Side chains at the edge of a sheet: a minibinder for a streptococcal protein

Our target is a DUF3642 domain-containing protein from Streptococcus, or possibly one domain of it. The site is an exposed beta strand and its surroundings, where two isoleucines lie among charged side chains, most of them acidic.

Here is the target sequence: MFNVAPQLFLDGTYVLERFDEVKTLTIKDGTDQLETKKYDEKIDIDSVKVNVDKQIILIGDDMKTYQLDGNQLTLTEGDGSQDIYTKQ

And here is our starting design, a minibinder of 84 residues: MEIEFELDGGYTIRIRLLEVYEENNKTYYKFQVTLLDKNGNVLMTKEGEIKIDADVNMSDEQIINLMIRLARDRARNVLKKLAQ

A model of the two together, with the target as the first chain:
């Protein structure tokens, strides 16, 4: 069995770590979500929806474009700010 | 709801669900973590929170596993500091 669809290259776990939180983005059929783990035993779970044809990712109500380059996934906001996740 | 499980060294983690409520299209799970030594002495008590978007479909098992993961992380940090 082999992978034949471009969207299967996105499948995986992507991490962005900041000093006050760790964001874990999971892209897998049926389990797409963004987990944000903060200090003080708090976790936020946000919905994630991916449109591979338009290279758009919707996190909650926040729409972003994405670019995958090797193991780096860059999410770009409408104002141009970027979050860079590392594929695990 | 209350869960207990053991760690290495005879320590026990206790997780107690305190409150579940909905607000602003999110579900909040408030819980308490207690760390006990092998003699039953309380070493730590801390409250935690899980906030989930309404569109995310999680089973009760997945919610419990999140609480367990948070509790384990906190317990390890406390035990690490006690060993210093």
């Amino acid at each position: 069995m082999f992978n034949v669809a471009p969207q299967l290259f996105l499948d995986g776990t992507y991490v962005l770590e900041r000093f006050d939180e760790v964001k874990t983005l999971t892209i897998k059929d049926g389990t797409d979500q963004l987990e944000t783990k903060k200090y003080d035993e708090k976790i936020d779970i946000d919905s994630v929806k991916v449109n591979v044809d338009k290279q758009i990712i919707l996190i909650g109500d926040d729409m972003k474009t994405y670019q995958l380059d090797g193991n780096q996934l860059t999410l770009t906001e409408g104002d141009g700010s970027q979050d860079i996740y590392t594929k695990q | 709801m209350e869960i207990e499980f053991e760690l290495d060294g005879g320590y026990t983690i206790r997780i107690r669900l305190l409150e579940v409520y909905e607000e602003n299209n999110k579900t909040y799970y408030k819980f308490q973590v207690t760390l006990l030594d092998k003699n039953g002495n309380v070493l730590m008590t801390k409250e935690g929170e899980i906030k989930i978007d309404a569109d995310v479909n999680m089973s009760d098992e997945q919610i419990i596993n999140l609480m367990i993961r948070l509790a384990r992380d906190r317990a390890r940090n406390v035990l690490k500091k006690l060993a210093q």

Nothing here is measured: the structures are predicted, and every effect on binding is computed from them.

The binder's fourth strand pairs with the target, with binder residues 49, 51 and 53 making backbone hydrogen bonds to target Glu41, Ile43 and Ile45. A loop then passes over target Ile45, and the binder's first helix lies against target Glu35, Lys37, Glu41 and Ile43. Each round mutates the best design so far and is compared with it.

We begin with Lys26→Arg, Val56→Gly, Arg69→Leu and Arg74→Tyr. Lys26, on the third strand, grazes target Asp46, and Val56, in the loop, rests on target Ile45, Asp46 and Ser47. On the helix, Arg69 and Arg74 form salt bridges with target Glu35 and Glu41, respectively. Predicted binding is greatly reduced, and the binder cannot be placed reliably. Losing two charge pairs and some loop packing could explain this, though we cannot divide the blame.

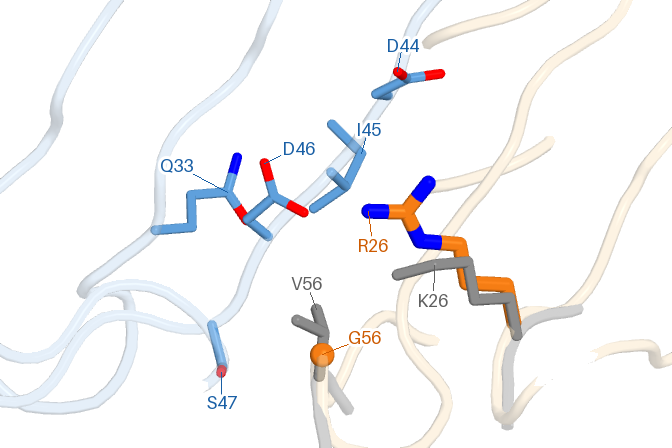
Val56→Gly and Lys26→Arg are overlaid on the earlier pose near target Ile45, Asp46 and Ser47, with old side chains gray, new ones orange and target residues blue. These views use one predicted model apiece and draw its polar contacts as dashes; the discussion ignores those that don't recur across predictions.

Round two combines Lys51→Leu, Met58→Val, Leu70→Ile and Arg74→Ala. Lys51 pairs with target Asp44, and Arg74 with target Glu41. Met58 reaches from the loop to target Ile45, while Leu70 sits against target Lys37, Glu41 and Ile43. The set is expected to hurt badly, and no dependable complex emerges. Two salt bridges are removed, and the beta-branched replacements may also fit poorly.

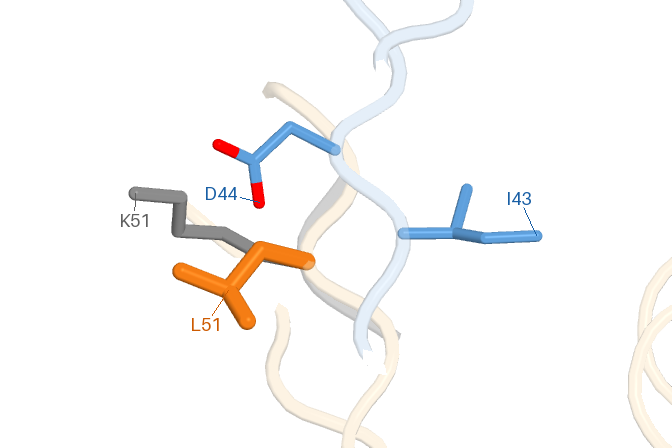
Lys51→Leu is overlaid on the earlier pose beside target Ile43 and Asp44.

Round three is Asp53→Arg, on the pairing strand. The aspartate hydrogen-bonds to the backbone of target Ser47 and lies against target Asp46, another negative charge. This mutation is expected to enhance affinity, and we carry it forward. Arginine keeps the strand pairing, hydrogen-bonds to target Ser47, and extends across target Gly60 to form a salt bridge with target Asp61. The likely benefit is that a repulsion gives way to an attraction.

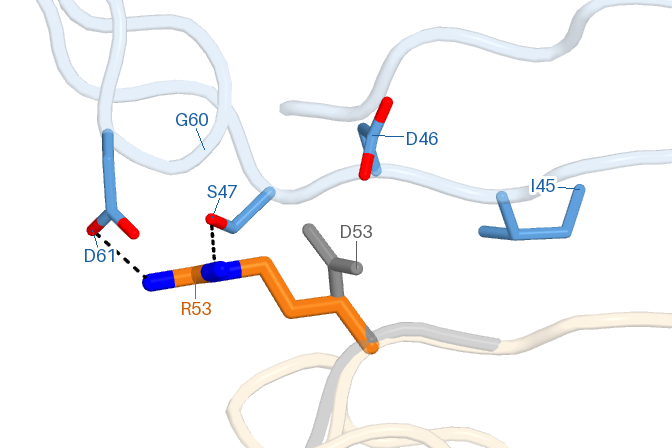
Asp53→Arg is shown with target Asp46, Ser47, Gly60 and Asp61.

Next comes Arg74→Glu. This arginine pairs with target Glu41 and, in the current model, hydrogen-bonds to the backbone of target Tyr39. Predicted affinity is far lower, with no trustworthy binding geometry. Glutamate cannot donate that hydrogen bond, and the acidic patch it faces probably repels it.

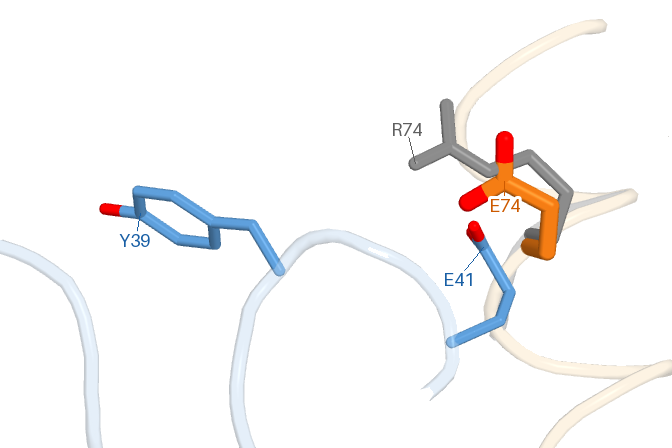
Arg74→Glu is overlaid on the earlier pose near target Tyr39 and Glu41.

Round five brings Phe31→Ile, Glu47→Ile, Arg69→Tyr and Leu70→Met. The strand residues Phe31 and Glu47 only brush target Glu41, with Glu47 also near target Asp40. Arg69 pairs with target Glu35, and Leu70 covers target Ile43 and its neighbors. The combination is predicted to be strongly deleterious, leaving the binder's position uncertain. The helix mutations disturb more substantial contacts, so they are the likelier causes.

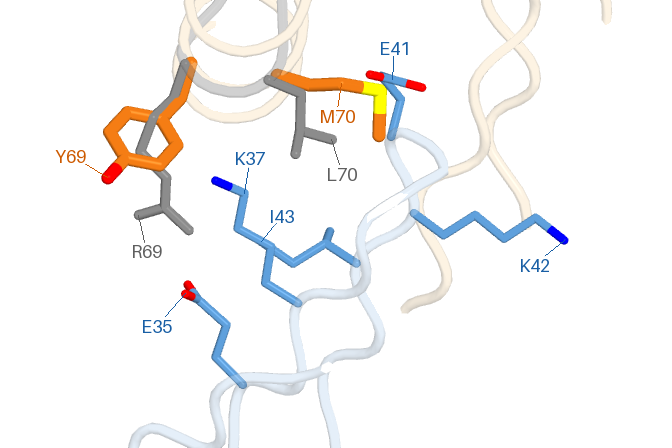
Leu70→Met and Arg69→Tyr are overlaid on the earlier pose near target Glu35, Lys37, Glu41 and Ile43.

In round six we move to the loop with Asp55→Tyr. The aspartate hydrogen-bonds to target Ser47 and forms a salt bridge with target Lys49. Predicted binding is reduced. Tyrosine finds no lasting partner, and binder Arg53 leaves target Ser47 and Asp61 for target Asp46. A small polar residue here may help organize the contacts around it.

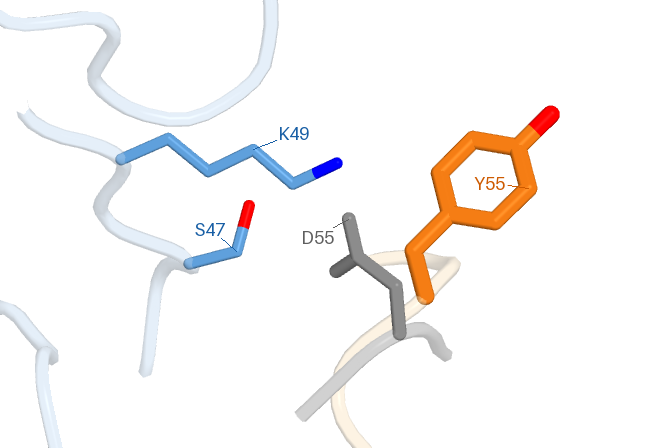
Asp55→Tyr is shown with target Ser47 and Lys49.

Round seven, Glu47→Lys, reverses a charge at the fringe of target Asp40 and Glu41. It is predicted to be neutral and is not kept. Lysine makes the same glancing contact, which suggests that a complementary charge adds little unless it gets close enough to pair.

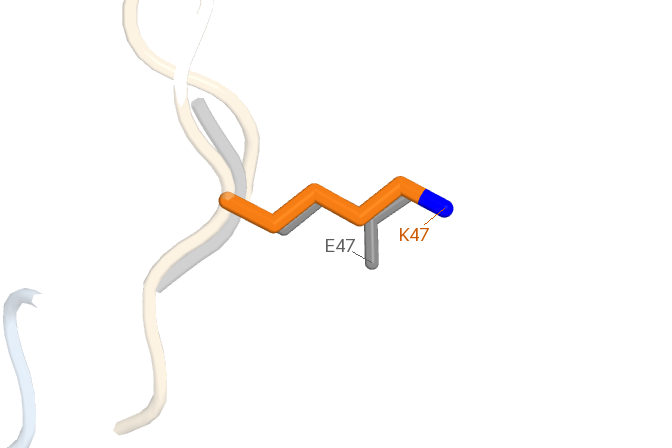
Glu47→Lys is shown with no target residue near enough to draw.

Round eight joins Lys51→Glu and Arg69→Trp, replacing the partners of target Asp44 and Glu35. Together they are expected to reduce affinity sharply, and the prediction settles on no clear arrangement. An acid facing target Asp44 and a bulky, uncharged ring facing target Glu35 could both contribute.

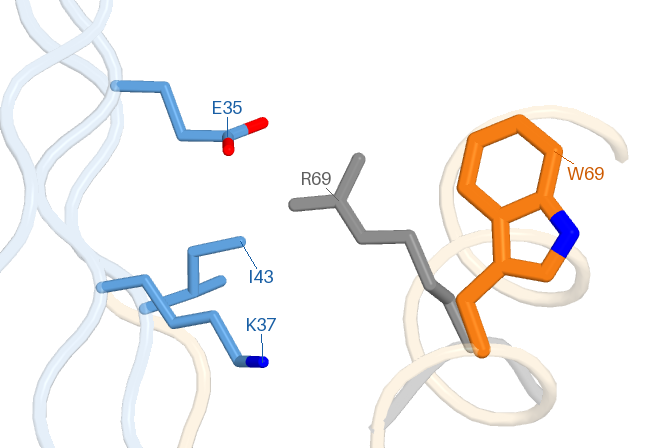
Arg69→Trp is overlaid on the earlier pose near target Glu35, Lys37 and Ile43.

Now consider Val56→Trp, Met58→Lys, Leu70→His and Arg74→Lys. Val56 and Met58 both touch target Ile45, Leu70 covers target Ile43, and Arg74 engages target Tyr39 and Glu41. Predicted affinity is much lower, without a reliable complex to inspect. Plausibly, tryptophan crowds the loop, while Lys58 and His70 put polar groups against the target's isoleucines.

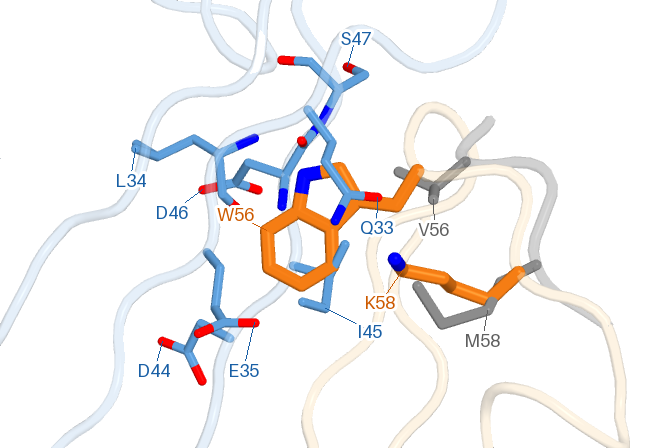
Val56→Trp and Met58→Lys are overlaid on the earlier pose near target Gln33, Ile45, Asp46 and Ser47.

Round ten tries Ile50→Leu, Lys51→Asn, Asp73→Glu and Arg74→Glu. Ile50, on the pairing strand, contacts target Ile43, and the other three form salt bridges with target Asp44, Lys37 and Glu41, in that order. This is expected to hurt severely, and the binder has no convincing placement. Arg74→Glu did as much alone, so we learn little about its companions.

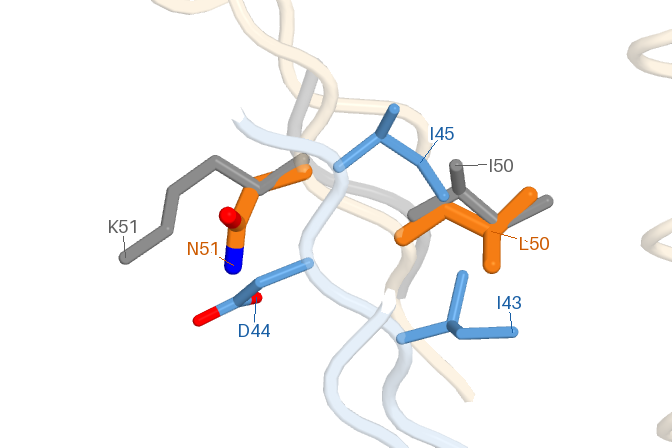
Lys51→Asn and Ile50→Leu are overlaid on the earlier pose beside target Ile43, Asp44 and Ile45.

In round eleven we have Lys46→Ala and Arg69→Asp. Lys46, on the fourth strand, lightly touches target Glu41, and Arg69 pairs with target Glu35. The change is predicted to be deleterious. Ala46 has no steady contact, and Asp69 merely skims target Lys38. On the helix, Asp73 switches from target Lys37 to target Lys38, and Leu66 loses target Ile45. Repulsion from target Glu35 may be nudging the helix aside.

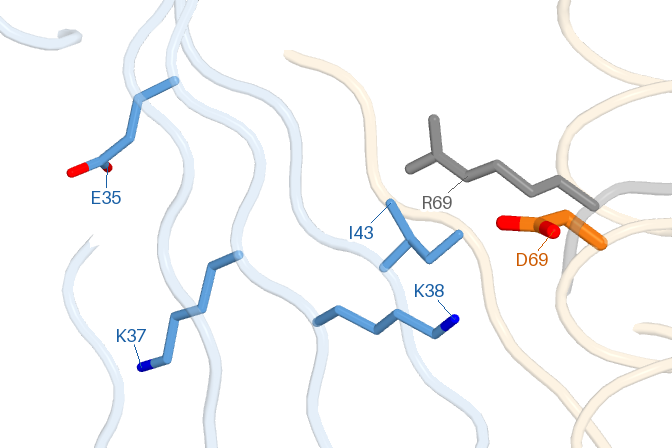
Arg69→Asp is shown with target Glu35, Lys37, Lys38 and Ile43.

Round twelve makes Ile50→Arg and Ile52→His, where the binder's strand isoleucines meet target Ile43 and Ile45. Predicted binding is greatly reduced, and the docking becomes uncertain. Charged or polar groups are costly to shield from water, which probably makes them poor occupants of this hydrophobic seam.

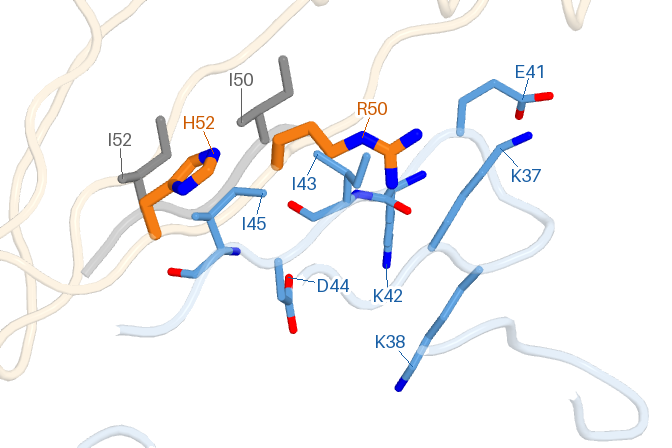
Ile50→Arg and Ile52→His are overlaid on the earlier pose near target Glu41, Ile43 and Ile45.

Round thirteen pairs Asn24→Gly with Ile50→Val. Asn24 sits in a loop with no stable target contact, and Ile50 rests on target Ile43. Predicted affinity is much higher, so both join Arg53 in the best design so far. Valine only grazes target Ile43, while binder Leu70 gains target Asp40 and Lys42 and loses target Lys37. Binder Arg74 moves from target Glu41 to target Asp40. The smaller valine may let the helix settle differently, or glycine may ease its loop, but the contacts do not clearly explain so large a gain.

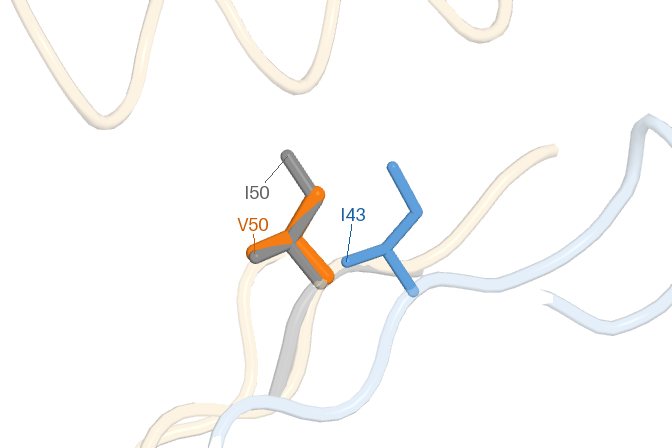
Ile50→Val is shown beside target Ile43.

Round fourteen combines Glu49→Leu, Lys51→Arg, Asp55→Leu and Arg74→Ser. Glu49 and Lys51 make strand hydrogen bonds, and Lys51 also pairs with target Asp44. Asp55 bonds to target Ser47, and Arg74 to target Asp40. The set is expected to reduce affinity greatly. The strand pairing survives, Arg51 holds target Asp44 but nears the like charge of target Lys38, and Ser74 hydrogen-bonds to target Glu41. Leu55 loses the bond to target Ser47, and binder Arg53 releases target Ser47 and Asp61. That echoes round six, suggesting that position 55 bears part of the cost.

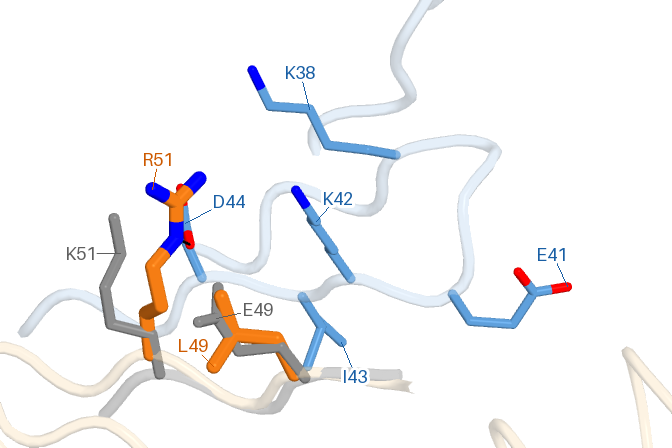
Lys51→Arg and Glu49→Leu are shown with target Lys38, Glu41, Lys42, Ile43 and Asp44.

We turn to Arg53→Glu and Met58→Lys. Arg53 reaches target Gly60 and Asp61, and Met58 lies on target Ile45. This pair is expected to hurt. Glu53 keeps the backbone pairing but loses the salt bridge and puts a negative charge back beside target Asp46, roughly reversing round three. Lys58 trades hydrophobic contact for a hydrogen bond to target Gln33, which may add to the loss.

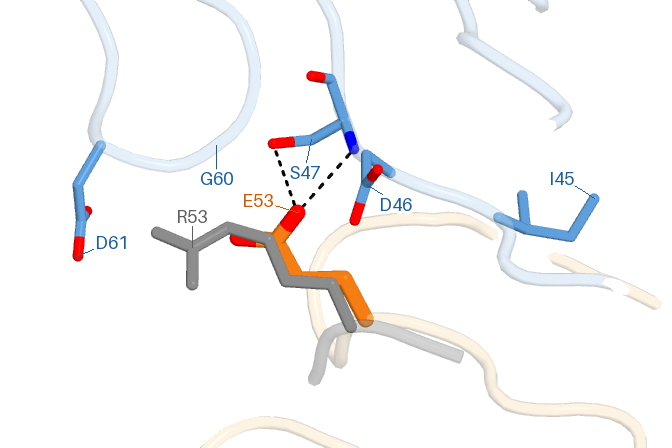
Arg53→Glu is shown with target Asp46, Ser47, Gly60 and Asp61.

Round sixteen is Arg69→Asn alone, at the salt bridge with target Glu35. It is predicted to be strongly deleterious, and no credible complex remains. A short, neutral side chain presumably cannot replace that charge pair. Still, the variant with aspartate here kept a defined pose in an earlier background, so charge alone does not explain the severity.

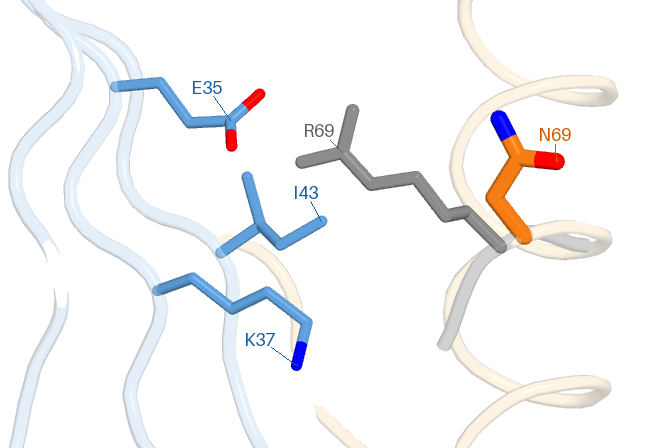
Arg69→Asn is overlaid on the earlier pose near target Glu35, Lys37 and Ile43.

Round seventeen is Glu49→Arg, at a residue whose backbone bonds to target Glu41 and Ile43. Predicted affinity is far lower, and the binding mode is unresolved. Those backbone contacts do not explain it, since arginine could make them too. Repulsion from nearby target Lys42 is one possibility.

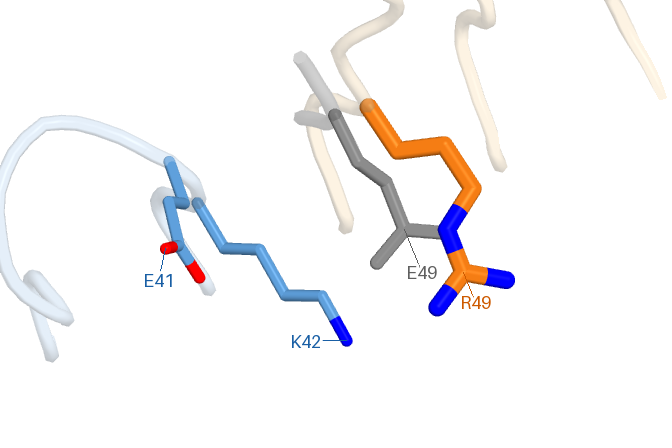
Glu49→Arg is overlaid on the earlier pose beside target Glu41 and Lys42.

Round eighteen brings Lys26→Arg, Lys51→Ser, Arg69→Lys and Arg74→Met. All four existing residues now form salt bridges: Lys26 with target Asp44 and Asp46, Lys51 with target Asp44, Arg69 with target Glu35, and Arg74 with target Asp40. Predicted binding is improved, and we keep all four mutations. Arg26 pairs with target Asp46 and bonds to the backbone of target Ile45. Ser51 preserves the strand pairing and hydrogen-bonds to target Asp44. Lys69 retains target Glu35 and also leans on target Ile43. Met74 rests against target Asp40, which gains a salt bridge from binder Lys46. Each replacement seems to preserve or substitute for a useful contact, though none can take the credit alone.

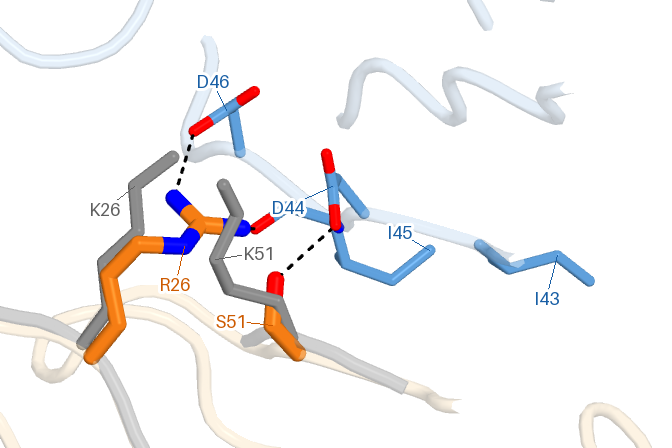
Lys51→Ser and Lys26→Arg are shown with target Ile43, Asp44, Ile45 and Asp46.

That gives us the best design overall, with predicted affinity far higher than at the start. It carries Asn24→Gly, Lys26→Arg, Ile50→Val, Lys51→Ser, Asp53→Arg, Arg69→Lys and Arg74→Met.

Here is its sequence: MEIEFELDGGYTIRIRLLEVYEEGNRTYYKFQVTLLDKNGNVLMTKEGEVSIRADVNMSDEQIINLMIKLARDMARNVLKKLAQ

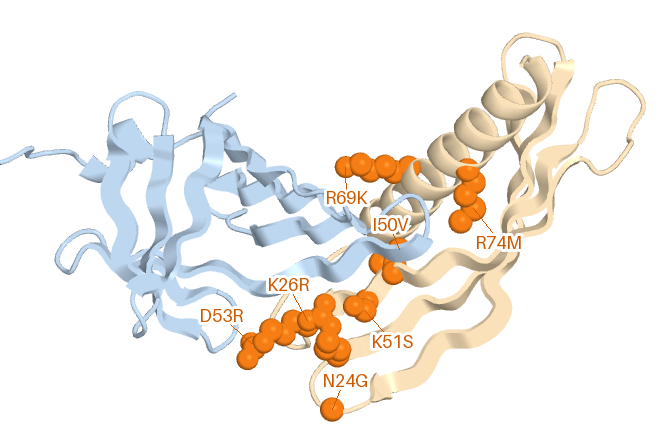
The whole final complex is shown with the target pale blue, the binder pale orange and the side chains that differ from the start as orange spheres.

So what does this target want? The predictions favor a binder strand paired through positions 49, 51 and 53, with hydrophobic side chains at 50, 52, 56, 58, 66 and 70 around target Ile43 and Ile45. Around that seam, they favor arginine at binder position 53 for target Asp61, aspartate at 55 for target Ser47, and a long positive side chain at 69 for target Glu35. The better designs also offer target Asp44 a hydrogen-bond donor, lysine or serine, from position 51, and meet target Asp40 with arginine or methionine at 74. Valine at 50 and glycine at 24 are favored as a pair.

The predictions disfavor acids at binder positions 53, 69 and 74 and, on the evidence of combined mutations, polar groups in the hydrophobic seam. Yet positive charge is not rewarded everywhere on this acidic site: lysine at binder position 47 is predicted to be neutral, and arginine at 49 strongly deleterious. A charge is expected to help where it reaches a specific partner and leaves the strand pairing and packing intact.